# Shaping a minibinder against the phosphohistidine phosphatase SixA

Let's begin with the surface our binder covered on SixA, a phosphohistidine phosphatase from a Phycisphaerae bacterium. It was mostly loops, with parts of helices and a strand, and it offered a tryptophan, two histidines, several arginines and some acidic side chains.

Here is the target: MKTLLILRHAESGWKELGLTDRDRPLDNRGRRDAPLIGALLSRKHLKPGLIVSSTARRALTTAETVADNCDYGSAVQADHRLYLAKPETVIDVVRSLAGDASTVLLVGHNPGLRELIALLTGAVETFPTAALAQVQLSITAWREIRVSTRGTLVNIWRPKNPPN

And here is the starting minibinder, 89 residues long: QSLTARDRANIASLKALDKALLAIIEHASDPDIKKRLIIIKEDQKDDLPSEVISYRGEIESLKARASESVRPLFDRYLALLDELEARNQ

In silico complex, binder last:
């Protein structure tokens, strides 16, 4: 049994002039939500053995903030293949990088992540920025993961609409 | 502090895309297509142009399944995507 934690990067915005898409930072809401995801992982005892992230600034900042808030203790592994990746590519990255980790956290982008959840579990769910999905896979090694692999959506957490 | 002209045009494009998506949702008769478009609309809140452009394949797949009467509304959405993509190349 392996656990794949799928995280869509926290909210990013338009305040920074002249930036390319890859360089867009988190906005105020994103900076508020990202630490809460780390705290959630700690409370649920879902500390990942590996965190892998898209190289986009918004994704990597999200991943690093989560790492800091769940006592991950290692450097986040950035991989450019995850930038705006389709589900097939995400699976390839996980297969190649996850090693012996029991729980892997993957931080990336829509629509690829929503499509990946549907591909692996059959669940058709909204997946807004900062949403976290817990997928349990009936594999014993990450090298076994394929586009045909099936799993169970154990939990999905979405950020709450703030009162302010 | 102020947005560039390009950023303002991109924001206008995203608003037009959202409105066009809502029009498809309002006229789609197939409950599965309607459900999937509602999910796309919710997920696209605050998406950047690159992310919205990445939905092209999913939109085209839904268009292929849609009734002939709503396909022109899909075509309008896809035309707006073409404009957004051209601006951001």
């Amino acid at each position: 049994m392996k656990t794949l934690l799928i995280l869509r990067h926290a909210e990013s915005g338009w305040k920074e002039l002249g930036l390319t898409d890859r360089d867009r930072p988190l906005d105020n809401r994103g900076r508020r939500d990202a630490p809460l995801i780390g705290a959630l992982l700690s409370r649920k005892h879902l500390k990942p053995g590996l965190i892998v992230s898209s190289t986009a600034r918004r994704a990597l900042t999200t991943a690093e903030t989560v790492a800091d808030n769940c006592d991950y203790g290692s450097a986040v592994q950035a991989d450019h293949r995850l930038y705006l990746a389709k589900p097939e590519t995400v699976i390839d990255v996980v297969r190649s990088l996850a090693g012996d980790a029991s729980t892997v956290l993957l931080v990336g982008h829509n629509p690829g992540l929503r499509e990946l959840i549907a591909l692996l579990t059959g669940a058709v769910e909204t997946f807004p920025t900062a949403a976290l999905a817990q997928v349990q896979l009936s594999i014993t090694a990450w090298r076994e993961i394929r586009v045909s692999t099936r799993g169970t959506l154990v939990n999905i957490w979405r950020p709450k609409n703030p009162p302010n | 502090q102020s947005l560039t002209a390009r950023d303002r045009a991109n924001i206008a494009s995203l608003k037009a895309l959202d409105k066009a998506l809502l029009a498809i949702i309002e006229h789609a008769s197939d409950p599965d297509i309607k459900k999937r478009l509602i999910i796309i609309k919710e997920d696209q809140k605050d998406d950047l142009p690159s992310e919205v452009i990445s939905y092209r394949g999913e939109i085209e797949s839904l268009k292929a399944r849609a009734s002939e009467s709503v396909r022109p509304l899909f075509d309008r959405y896809l035309a707006l995507l073409d404009e957004l993509e051209a601006r951001n190349q």

No affinity measurements backed this work; structures and outcomes alike were predictions. I'll compare each mutant with the baseline, meaning the best design up to that point.

## S50A+E51Y

The predicted binding outlook for S50A+E51Y was strongly negative. On binder helix 3, S50 had hydrogen-bonded to target D21, while E51 had bonded to target H9 and formed a salt bridge with R58. The mutant could not be placed reliably, perhaps because those polar anchors were gone.

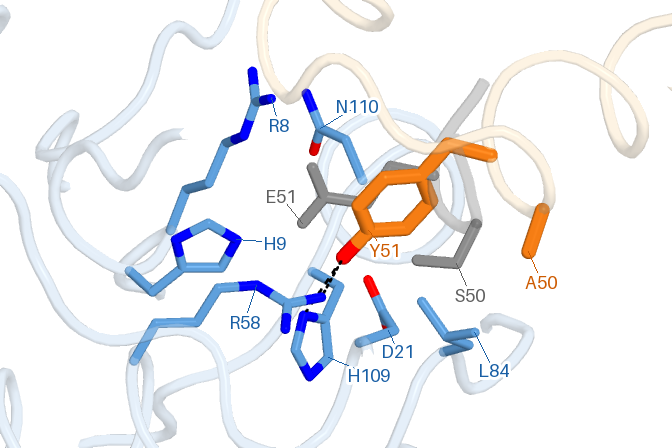
S50A+E51Y near target H9, D21 and R58, with old side chains gray, new ones orange and target residues blue. The close-ups each come from a single predicted structure, whose polar contacts are dashed; a bond that most other predictions lack is treated as absent in the text.

## Q1L+E51P

Looking at Q1L+E51P, the computed verdict was unfavorable. The new leucine settled against target L17, but proline kept none of E51's contacts. The binder shifted, and helix 1 lost some contact with target W14. Proline's lack of charge and its tendency to disrupt helices may both have mattered.

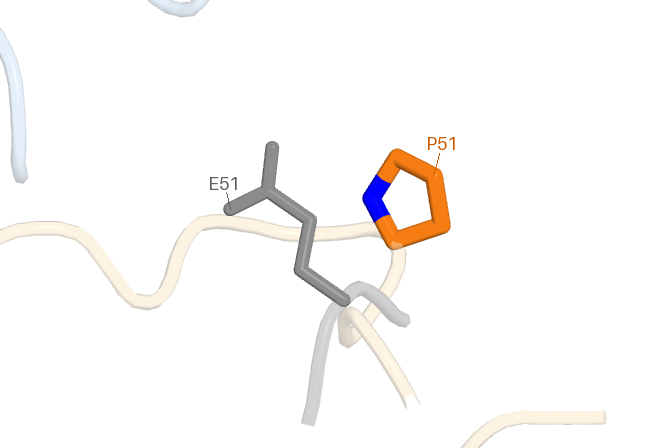
E51P, with the old binder laid onto the new pose.

## D7N+D47A

The predicted affinity of D7N+D47A was higher, making it the new baseline. Both mutations gave up salt bridges, to target R24 and R8 respectively. In exchange, binder N7 hydrogen-bonded to the backbone of target L17 and L19. An amide can donate hydrogen bonds where a carboxylate cannot, a plausible advantage, though D47A may also have contributed.

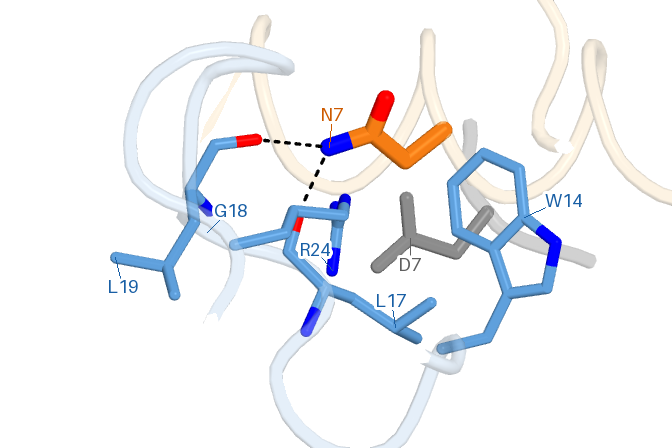
D7N beside target W14, L17, L19 and R24.

## L14E+S50P

Owing to L14E+S50P, the modelled complex weakened. Binder L14 had rested on target W14, and glutamate lost that hydrophobic contact. Proline stayed against target D21 but lacked serine's hydrogen-bonding hydroxyl. Next door, binder E51 lost its links to target R58 and H109.

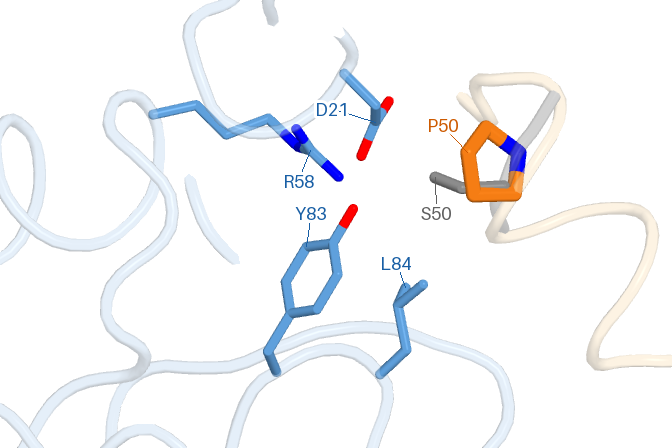
S50P near target D21, R58 and L84.

## L48D+Y55V

For L48D+Y55V, the predicted outlook was roughly neutral, so the baseline stood. Binder loop residue L48 had lain against target W14, R24 and R58, and aspartate formed salt bridges with both arginines. It also sat near the negative target D21, while valine kept target P111 but lost N110. Gains and costs may have cancelled.

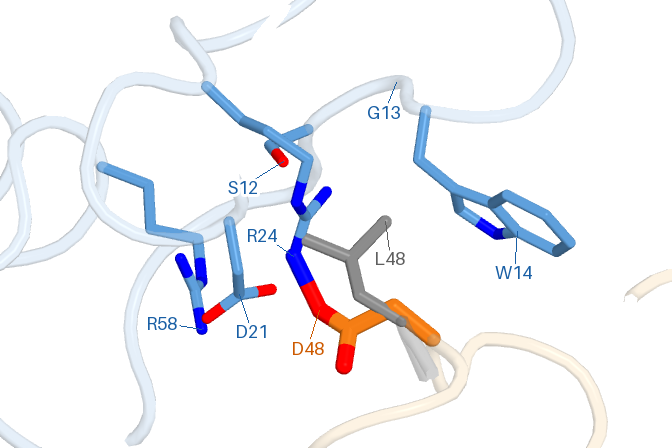
L48D among target W14, D21, R24 and R58.

## N10M+D46Y

On N10M+D46Y, the computed verdict was unfavorable. Methionine leaned on target W14, which asparagine had only grazed. Tyrosine removed a negative charge near target E11 but sacrificed a hydrogen bond to T129. That loss, along with rearranged helix 1 contacts, possibly outweighed the new packing.

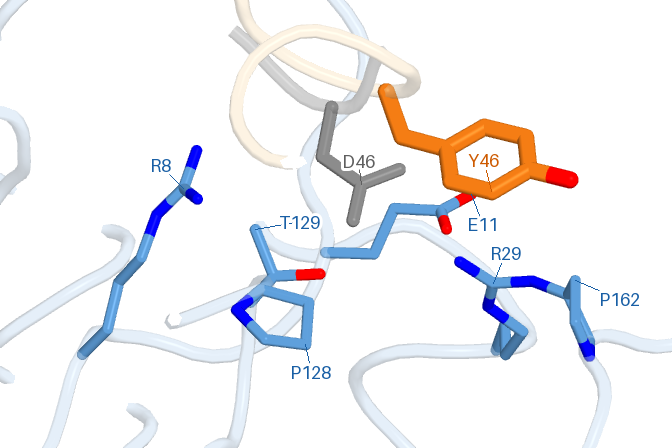
D46Y near target E11, P128 and T129.

## D46N+E51A

D46N+E51A had far lower predicted affinity than the baseline. Asparagine lost the bond to target T129, and alanine lost E51's bonds to target H9 and H109 and its salt bridge with R58. Notice that every replacement of E51 accompanied a setback, which suggested an anchor, although it never changed alone.

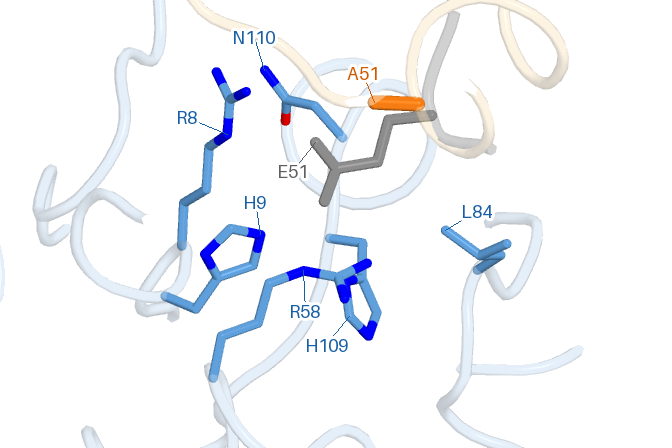
E51A facing target H9, R58 and H109.

## L3Y+Y55W

With L3Y+Y55W, the modelled complex weakened sharply. Binder L3 had covered target G18 and L19, and binder Y55 had met target N110 and P111. Neither larger replacement found a lasting contact, and the binder shifted, perhaps because the added bulk fitted poorly.

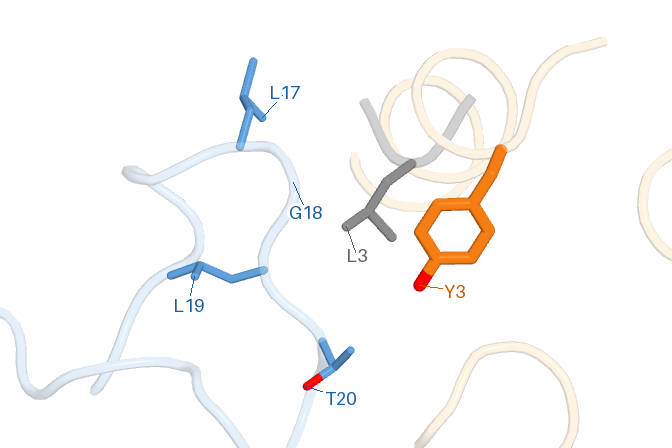
L3Y beside target G18, L19 and T20.

## L48Y+E58F

The computed outlook for L48Y+E58F was strongly negative. Tyrosine kept leucine's partners and added target D21, while phenylalanine traded a salt bridge with target R114 for contact with E115. Elsewhere, binder N7 lost its bonds to the target backbone, so part of the cost may have been indirect.

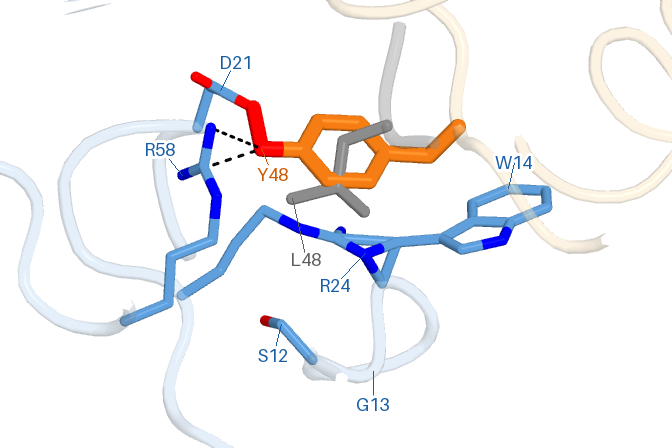
L48Y among target W14, D21, R24 and R58.

## N10L+E58Y

Turning to N10L+E58Y, the predicted verdict was about neutral, and neither mutation was kept. Leucine made fuller contact with target W14. Tyrosine, like phenylalanine before it, met target E115 and gave up R114. That salt bridge therefore looked dispensable, or at least possible to compensate for.

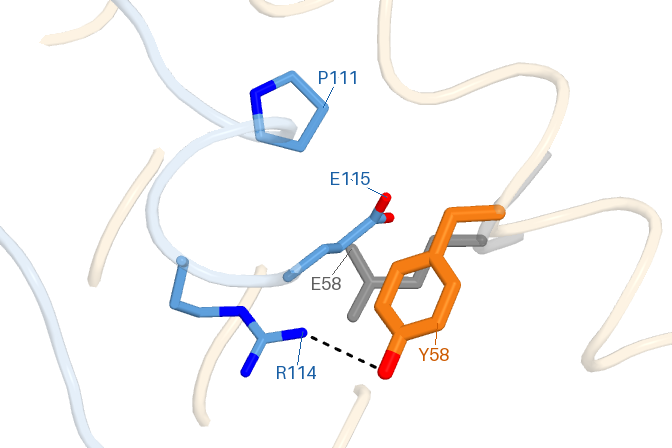
E58Y near target P111, R114 and E115.

## I39Y+S50H

Compared with the baseline, I39Y+S50H was expected to bind far more weakly. On helix 2, I39 had nestled among target R114, V124 and T126, while binder S50 had bonded to target D21. Both replacements were larger, but with no dependable pose, crowding remained a guess.

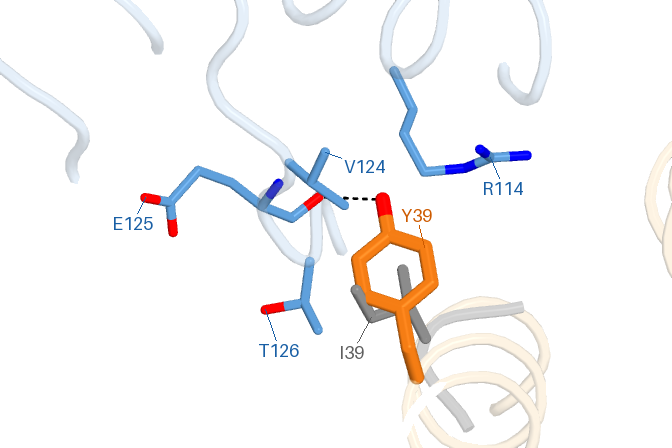
I39Y beside target R114, V124 and T126.

## P49A+I59L

Owing to P49A+I59L, the modelled complex strengthened, and this mutant became the baseline. Alanine touched target W14 as proline had, and position 59 had no lasting target contact before or after, so the local contacts didn't explain it. Subtle resettling may have helped: binder N7 gained a hydrogen bond to target R24, and binder I39 reached target E125.

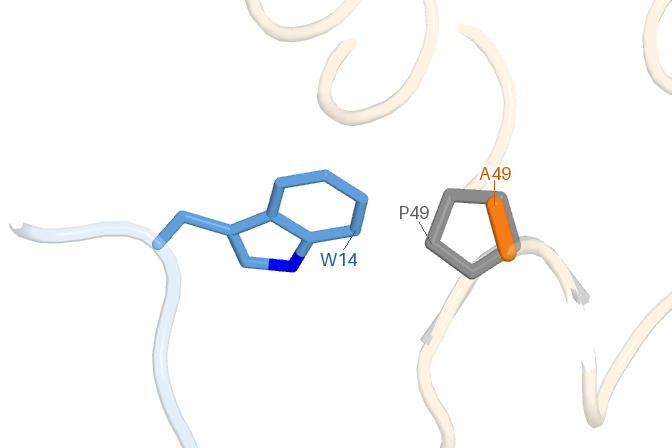
P49A next to target W14.

## T4E+S54G

The predicted outlook for T4E+S54G was positive, and both mutations were carried forward. Glutamate stayed against target L17, though a backbone hydrogen bond disappeared, and glycine largely withdrew from target P111. Elsewhere, binder R36 reached target V124, but other contacts faded, leaving no clear reason for the gain.

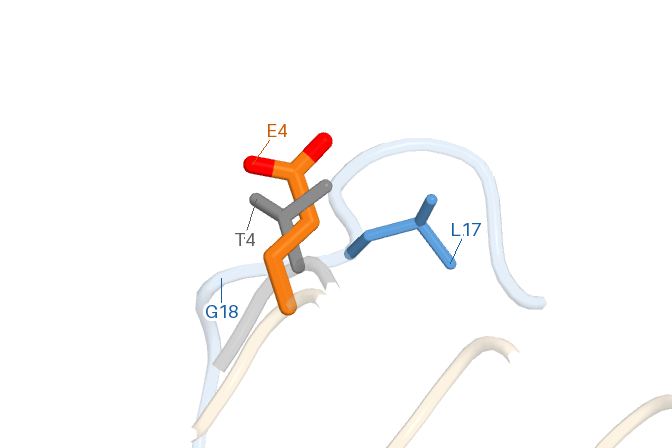
T4E beside target L17 and G18.

## D43E+G54Q

For D43E+G54Q, the computed verdict was essentially neutral, leaving the baseline unchanged. Glutamate preserved aspartate's salt bridge with target R114 and its hydrogen bonds to target R8, N110 and the F127 backbone. Glutamine added packing against target L84 and P111, without net benefit for the pair. Apparently either acid could serve at position 43.

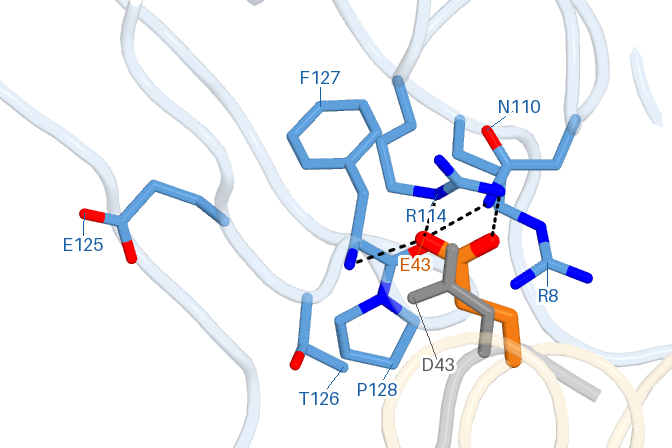
D43E among target R8, N110, R114 and F127.

## I39T+D43L

The predicted affinity of I39T+D43L was far below the baseline's, and no reliable pose emerged. Threonine put a smaller, polar group where I39 had packed. Leucine removed the carboxylate that had engaged target N110, R114 and F127. Either loss could have been responsible.

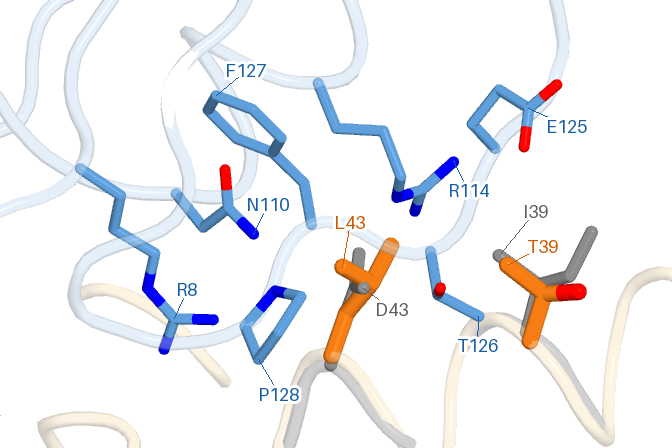
I39T+D43L laid onto the earlier design's pose, near target N110, R114, T126 and F127.

## N7D+E58R

With N7D+E58R, the modelled complex weakened greatly. Aspartate lost N7's bonds to the backbone of target L17 and L19, fitting our earlier argument for an amide. The new arginine faced target R114, turning attraction into likely repulsion, and the binder adopted a different pose.

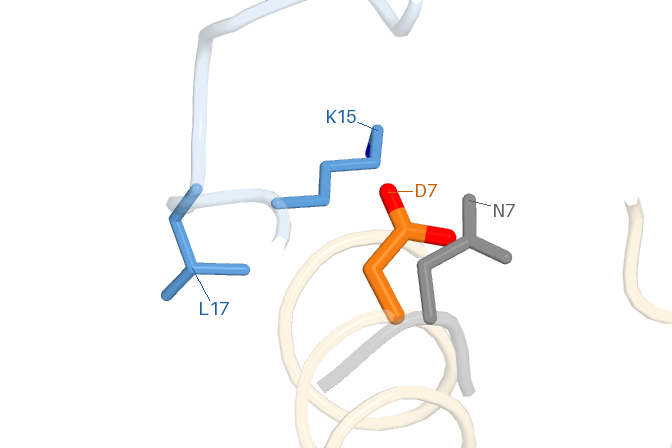
N7D near target K15 and L17, with the old binder laid onto the new pose.

## L3F+A47V

The computed outlook for L3F+A47V was strongly negative. Phenylalanine kept target G18 and T20 but lost L19, while valine, like alanine, only brushed target R8. Binder L48 also lost contact with target R24. These modest changes didn't fully explain so large a drop.

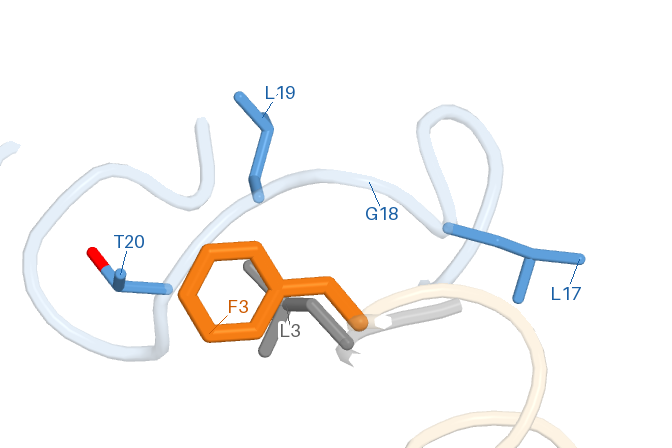
L3F beside target G18, L19 and T20.

## T4E+D7N+D47A+P49A+S54G+I59L

The best design carried these six mutations and was predicted to bind far better than the start.

Here is its sequence: QSLEARNRANIASLKALDKALLAIIEHASDPDIKKRLIIIKEDQKDALASEVIGYRGELESLKARASESVRPLFDRYLALLDELEARNQ

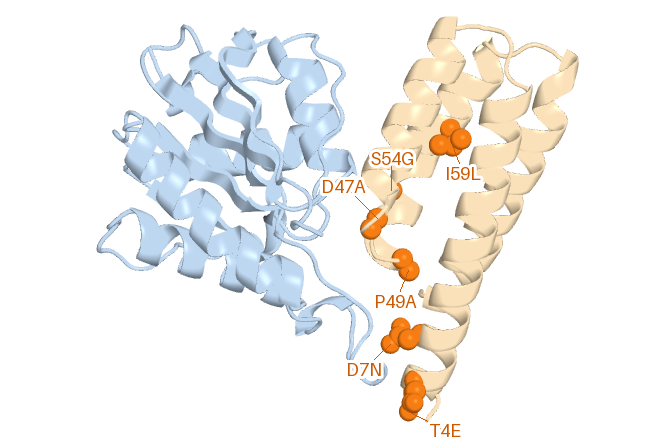
The final complex, with the target pale blue, the binder pale orange and side chains changed from the start as orange spheres.

So what did SixA want from a binder? Mutations came in pairs, so these lessons are inferences. The predictions favored two acidic anchors: glutamate at binder position 51, facing target R8, H9 and R58, and either acid at 43, facing target N110, R114 and F127. They also favored asparagine at 7 for the backbone of target L17 and L19, and serine at 50 for target D21.

Around those polar contacts, the favored design kept aliphatic side chains: binder L3 on the target's G18 to T20 loop, binder I11, L14 and L48 on target W14, and binder I39 by target V124. Position 48 also appeared to tolerate aspartate, and not every salt bridge needed keeping.

The predictions argued against removing either anchor's charge, placing a positive charge at 58 opposite target R114, or putting aromatic side chains at binder positions 3, 39, 48 and 50.